Interviewer: What surface does the binder cover? The target is an Hpt domain-containing protein from Desulfomicrobium: MNKIEHENFLIWDKETMLERFLGDEHLAKEILTYFLEDLPLRIEGLKKSLNAKDMASAALHAHSVRGAAANMGADILQHLAKEMEVACNNNDVDNLNRNIKSLEEAAQDFLKEISMHEN

The starting design is a 69-residue minibinder: SEAEREAKKKELEKILAQIIEELNNATNLTEPTKRIIRALIKKIKKALKEGKVEAAAALIKLEADFQNN

Folding the sequences together gives this model.
């Protein structure tokens, strides 16, 4: 069940991100820049763990994406990373391929959203 | 109390020293993740120097979320 519908979701909740960084816009922007560089690497680590059937490592990578996304206000990405983490912990192989595709799409959507607010 | 605040500051300084040591010894962190952690360490140090123990504690929690690999 998904209680959150895409029509009302912010790909990027900038206000939540700024609150997490105590209103420090310079710090938030600096860390956001590094997060955008890091996000593909974190997802690649998750995919490599899944290909190796190392579900413990995959769950750790998914947990890492979830935590970082939460701090950056990437709510859709955070939600999908949480679903991936649960699927890894439960060895839910049937959902893993769908979840990883959705996660990659959410990461691309986040990158696009940030580039549109770039000023 | 002022005594509780000073004790908390000292506790957070120990945690920060541990974070710095773990960063220096890390073998599994990407370079962008290391840059995130360094930026947070700088702000944590400033908050502690200014006596803002609540801000320092919040920033330490943020750091933990990025280092969870």
């Amino acid at each position: 069940m998904n209680k959150i519908e895409h029509e009302n979701f912010l790909i990027w909740d900038k206000e939540t991100m700024l609150e997490r960084f105590l209103g420090d816009e310079h710090l938030a922007k600096e860390i956001l820049t590094y997060f955008l560089e890091d996000l593909p690497l974190r997802i690649e680590g998750l995919k490599k763990s899944l290909n190796a059937k190392d579900m413990a490592s995959a769950a750790l990578h998914a947990h890492s994406v979830r935590g970082a996304a939460a701090n950056m206000g990437a709510d859709i990405l955070q939600h999908l990373a949480k679903e991936m983490e649960v699927a890894c912990n439960n060895n839910d192989v049937d959902n893993l391929n769908r979840n990883i595709k959705s996660l990659e799409e959410a990461a691309q959507d986040f990158l696009k959203e940030i580039s549109m607010h770039e000023n | 109390s002022e005594a509780e605040r000073e004790a908390k500051k000292k506790e957070l300084e120990k945690i920060l020293a541990q974070i710095i040591e773990e960063l220096n010894n890390a073998t599994n962190l990407t370079e962008p993740t290391k840059r995130i952690i360094r930026a947070l360490i700088k702000k944590i140090k400033k908050a502690l120097k200014e006596g803002k123990v609540e801000a320092a504690a919040a920033l330490i929690k943020l750091e933990a979320d990025f280092q969870n690999n």

Designer: A mostly helical face, where the target's F21, L22, L27, I31 and Y34 form a hydrophobic patch bordered by charged D24, E37, D38 and R42. The binder covers it with its second and third helices and a loop. All structures and binding changes here are computed predictions, not measurements.

Interviewer: If the binder carried N69H, would its binding get stronger?

Designer: Yes, it is predicted to. This last residue only grazes the target, at R42 and S64 as asparagine and at L60 and S64 as histidine, while binder F66 loses target M72. These contacts don't explain the gain. N69H joins the baseline, the best design so far.

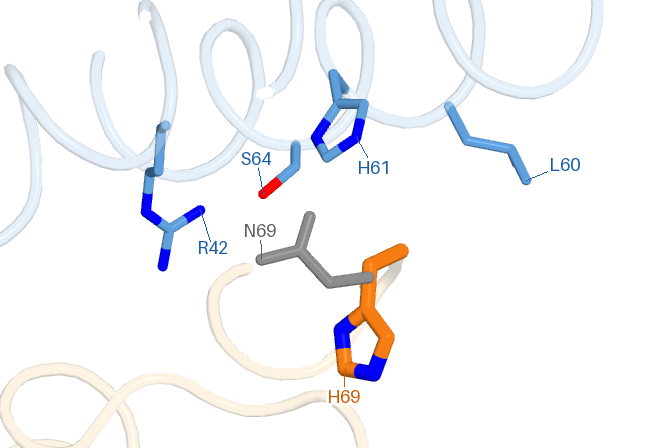
N69H near target R42, L60, H61 and S64, with the old side chain gray, the new one orange and target residues blue. These views use one predicted model apiece and draw its polar contacts as dashes; some don't hold up in repeat predictions, and the text doesn't count them.

Interviewer: How would you classify T30N with P32G: enhancing, neutral or detrimental?

Designer: Strongly detrimental, by prediction. In the binder's loop, T30 hydrogen-bonds to target D38 and touches L41; asparagine makes no lasting contact. Early in helix 2, P32 rests against target Y34, E37, D38 and L41, whereas glycine just brushes Y34. Either loss could be responsible.

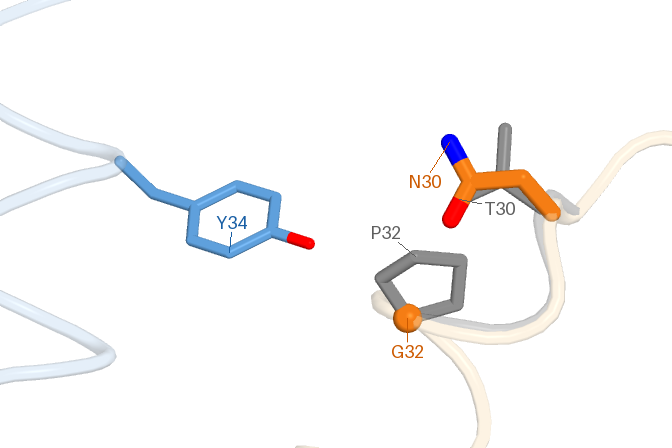
T30N and P32G near target Y34, with the old binder laid onto the new pose.

Interviewer: Could D65R with F66A cost the binder some grip?

Designer: Yes, the predicted grip loosens greatly. On helix 3, D65 lies against target G67 and N71, and F66 against F21, I31, A68 and N71. The variant has no reliable placement. Losing the ring plausibly leaves a hydrophobic gap, though the arginine may also hurt.

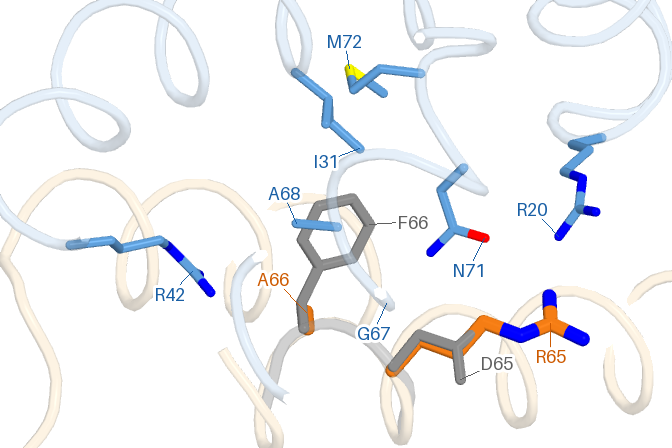
D65R and F66A laid onto the earlier pose, with target R20, I31, R42, G67, A68, N71 and M72.

Interviewer: Is T33E with R35E expected to increase affinity?

Designer: No, a large decrease is expected. On helix 2, T33 hydrogen-bonds to target D38 and R42, while R35 leans on Y34 and pairs with E37. Neither glutamate holds a contact, and the binder shifts. Repulsion from the target's acidic E37 and D38 is a likely cause.

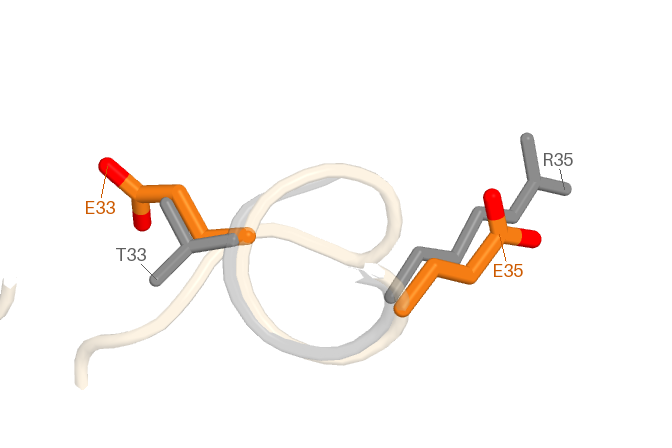
T33E and R35E, with the old binder laid onto the new pose and no target residue close enough to draw.

Interviewer: What would you expect D65F to do to binding?

Designer: Probably weaken it a great deal. Phenylalanine keeps aspartate's contact with target G67 but not N71. Binder L62 also loses target R20, and F66 loses F21 and I31, so the bulky ring may unseat its neighbours.

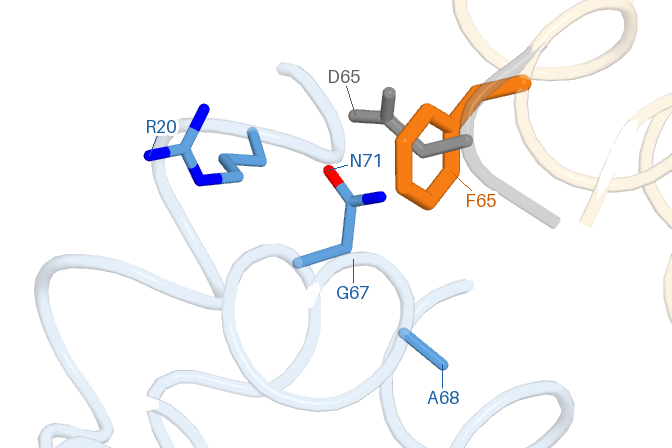
D65F beside target R20, G67, A68 and N71.

Interviewer: Does the R35K variant hold on more tightly?

Designer: Seemingly not; its predicted grip stays similar. Lysine still lies against target Y34 but lacks arginine's salt bridge to E37, suggesting that the bridge is dispensable. The baseline keeps R35.

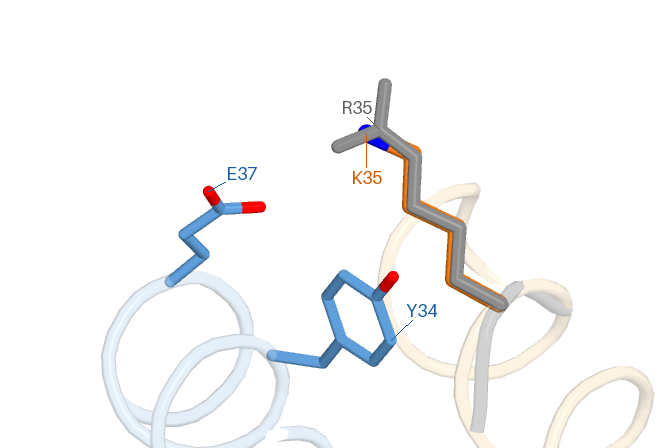
R35K beside target Y34 and E37.

Interviewer: Would L40P make binding stronger?

Designer: No, it is predicted to weaken sharply. L40 meets target I31 from within helix 2, and with proline no dependable complex emerges. Proline cannot donate a backbone hydrogen bond, so it probably distorts the helix besides removing leucine's contact.

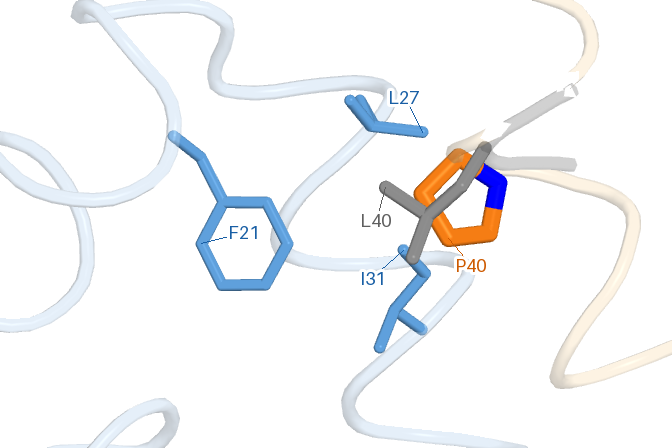
L40P laid onto the earlier pose, with target F21, L27 and I31.

Interviewer: Is A39G enhancing, neutral or detrimental?

Designer: Severely detrimental in the prediction. A39 only skims target L27, E30 and I31, yet glycine leaves the binder's placement uncertain. Such light contacts hardly explain that; glycine's flexibility may destabilize helix 2.

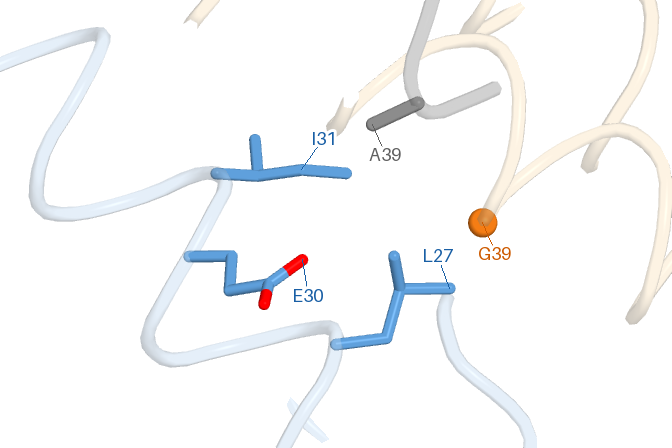
A39G near target L27, E30 and I31.

Interviewer: Could P32L cost the binder some grip?

Designer: Yes, much of its predicted grip. Leucine keeps target Y34 and D38 but trades E37 and L41 for F35. The binder moves, and its T30 and T33 lose their hydrogen bonds to target D38. Compact, rigid proline may be what positions those threonines.

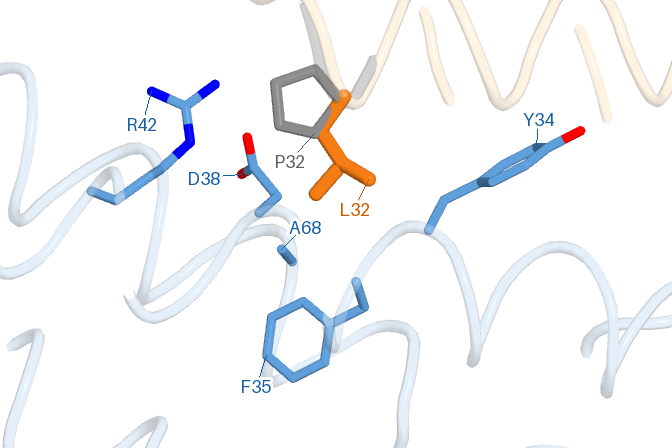
P32L with target Y34, F35, D38, R42 and A68, the old binder laid onto the new pose.

Interviewer: Is R35K with K43L expected to increase affinity?

Designer: No, little change is expected. K35 again touches only target Y34. On helix 2, K43 forms a salt bridge with target D24 and touches L27; leucine instead nestles against F21, L22, D24 and L27. Added hydrophobic contact may offset the lost bridge and losses elsewhere, including binder F66's contact with target F21. Neither substitution is kept.

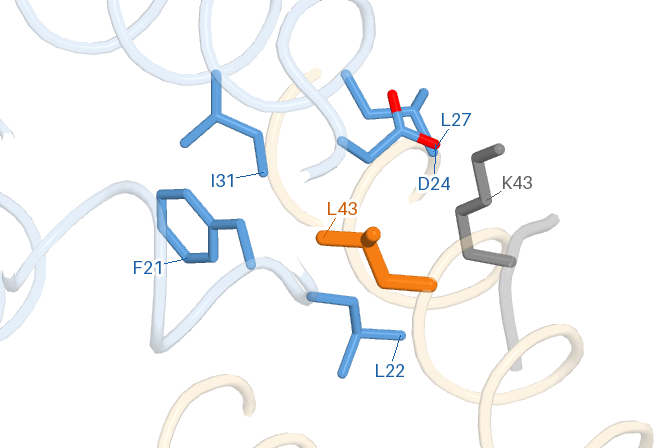
K43L among target F21, L22, D24, L27 and I31.

Interviewer: What should R35M with L59A do to binding?

Designer: Probably weaken it greatly. The binder finds no convincing position. Methionine removes the charge facing target E37, and alanine shortens the helix 3 side chain covering target L22. Lysine tolerated losing the bridge but stayed positive, so either substitution could be to blame.

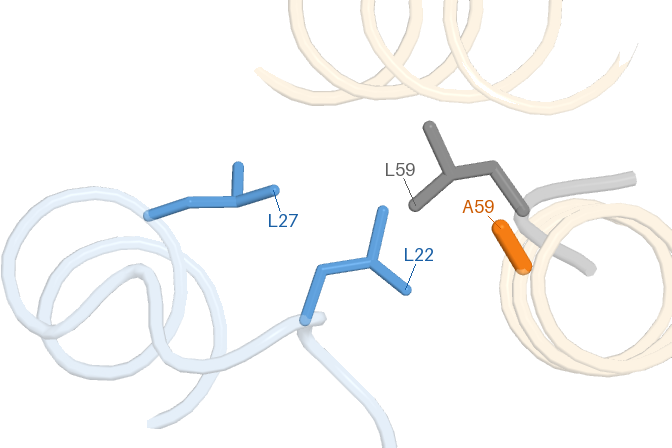
L59A near target L22 and L27.

Interviewer: Does the H69F variant hold on more tightly?

Designer: Seemingly not; the modelled grip is similar. Phenylalanine settles against target L60 and S64, which histidine only brushes, and binder D65 gains a hydrogen bond to target N71. Closer contact at the chain end apparently adds little, and H69 stays.

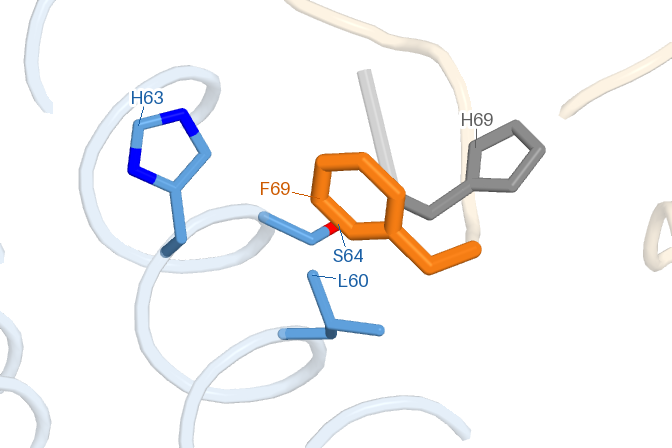
H69F beside target L60, H63 and S64.

Interviewer: With L62F, would binding get stronger?

Designer: No, it is predicted to become far weaker. On helix 3, L62 fits against target R20, F21 and N71, with a backbone hydrogen bond to N71. Phenylalanine also reaches target I31, but that bond disappears and the binder shifts, taking its T30 off target D38 and L41. The ring seems too large for the original arrangement.

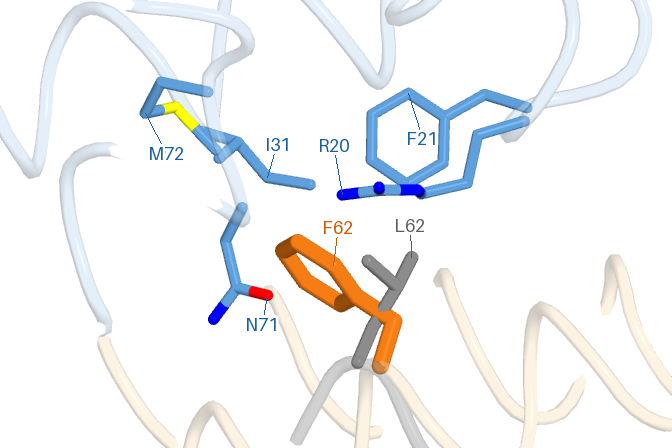
L62F among target R20, F21, I31, N71 and M72.

Interviewer: How would you classify K43R with N68G?

Designer: Enhancing, by prediction. Arginine keeps lysine's salt bridge to target D24 and its contact with L27. In the binder's tail, N68 hydrogen-bonds to target H63, whereas glycine merely grazes S64. Binder A39 now meets target I31, and F66 regains M72. Better seating may explain the gain, but neither substitution can be credited alone. Both enter the baseline.

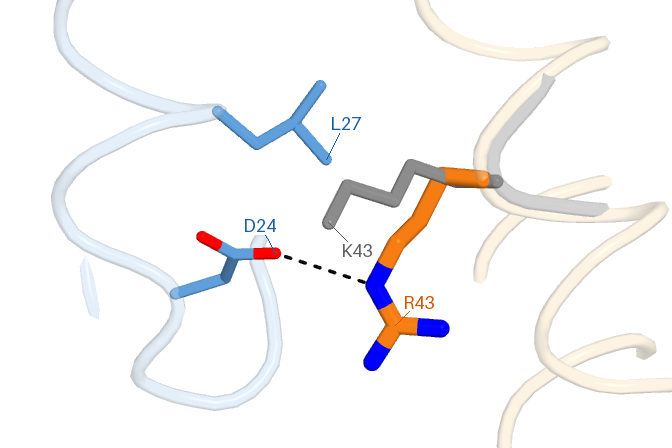
K43R beside target D24 and L27.

Interviewer: Could L62P with D65L cost the binder some grip?

Designer: Yes, the computed grip loosens drastically. Position 62 gives up target R20, F21 and N71, and position 65 gives up G67 and N71. Binder F66 also loses target F21 and M72. Proline may disrupt helix 3, though leucine's share is unknown.

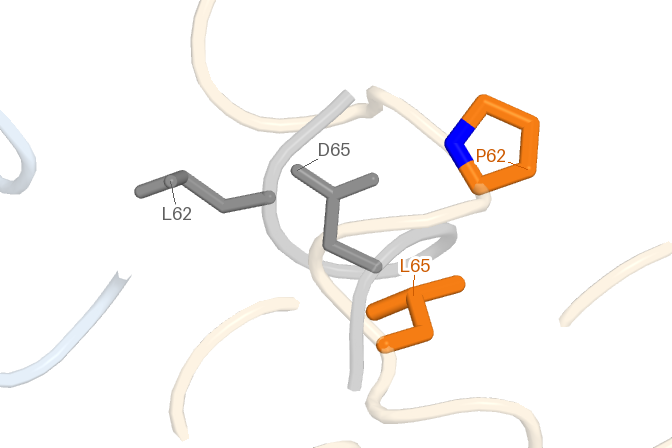
L62P and D65L, with the old binder laid onto the new pose and no target residue close enough to draw.

Interviewer: Is A55P expected to increase affinity?

Designer: No, essentially no change is expected. Alanine and proline both just skim target L22. The position lies early in helix 3, where proline is generally easier to accommodate. A55 stays.

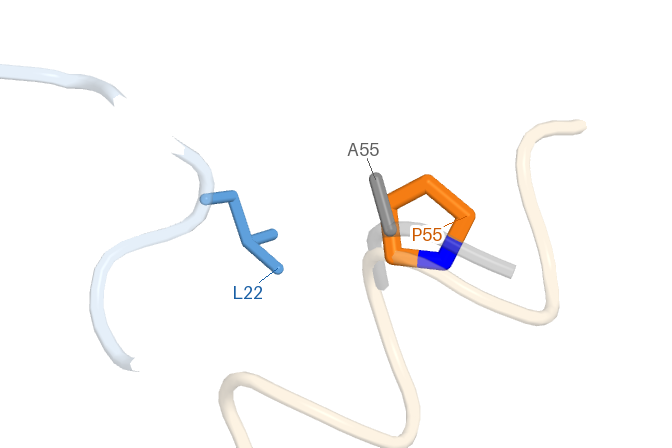
A55P near target L22.

Interviewer: What would you expect from T33W with L62Q?

Designer: Probably much weaker binding. Tryptophan lies against target D38, S64 and A68 but lacks threonine's hydrogen bonds to D38 and R42. Glutamine keeps target R20 and the backbone bond to N71 but loses F21. Both the polar pairing and the hydrophobic fit suffer, and either could matter.

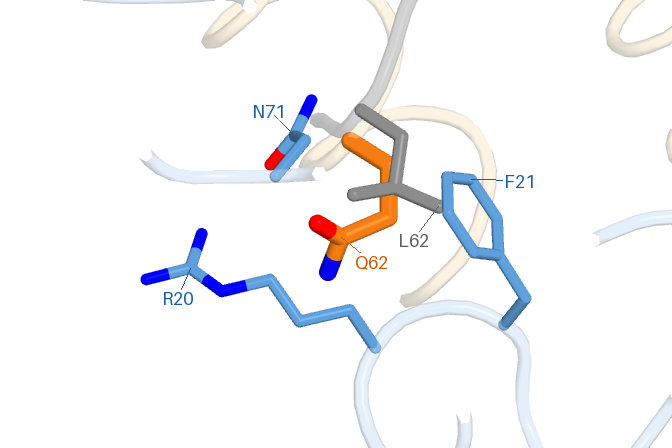
L62Q beside target R20, F21 and N71.

Interviewer: Does the variant with T33I and L62P hold on more tightly?

Designer: Seemingly not; its predicted grip is far looser, with no trustworthy placement. Isoleucine lacks threonine's hydroxyl for bonding to target D38 and R42, and proline again interrupts helix 3 opposite target F21. Their effects can't be separated.

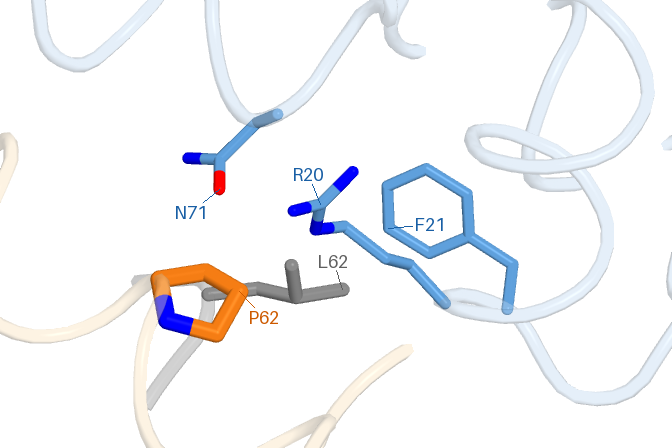
L62P near target R20, F21 and N71.

Interviewer: If the binder carried I36Q, would binding strengthen?

Designer: No, a steep drop is predicted. From helix 2, I36 presses against target I31 and Y34; with glutamine, the binding position becomes uncertain. A polar amide probably suits this hydrophobic spot poorly.

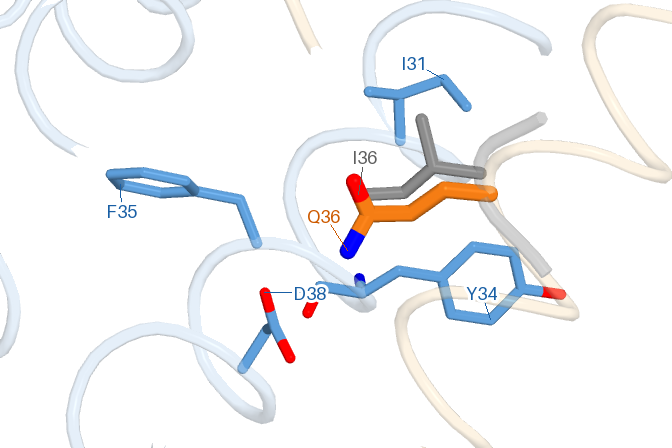
I36Q among target I31, Y34, F35 and D38.

Interviewer: Which design is best overall?

Designer: The one carrying K43R, N68G and N69H, predicted to bind far better than the start, with a confidently modelled interface: SEAEREAKKKELEKILAQIIEELNNATNLTEPTKRIIRALIKRIKKALKEGKVEAAAALIKLEADFQGH

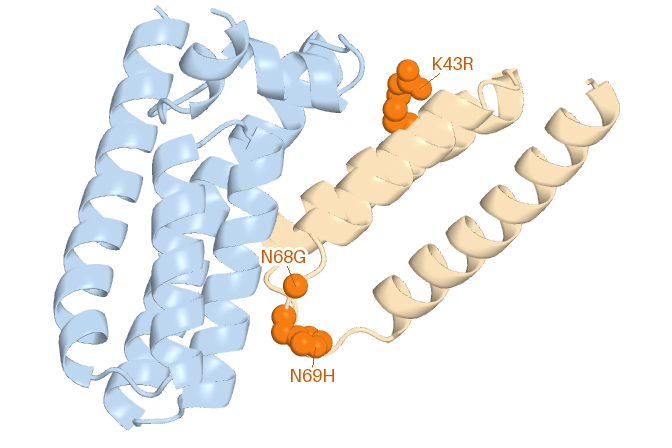
The whole final complex, target pale blue and binder pale orange, with side chains that differ from the start as orange spheres.

Interviewer: So what does this target want from a binder?

Designer: The predictions favor a snug hydrophobic center, with binder I36, A39, L40, L59, L62 and F66 covering target F21, L22, I31 and Y34. Beside it, they favor small hydroxyl side chains at binder 30 and 33 for target D38, proline at 32, and aspartate at 65 against target G67 and N71. Evidence for T30, T33, L59 and F66 comes only from paired substitutions.

Other binder positions are more forgiving: 35 accepts arginine or lysine, 43 a positive or hydrophobic side chain, and 55 proline. The favored tail has glycine at 68 and histidine at 69, though phenylalanine there does about as well. The predictions argue against proline or glycine within the contacting stretches of helix, aromatic bulk at 62 or 65, polar groups in the hydrophobic center, and acidic side chains facing target E37 and D38.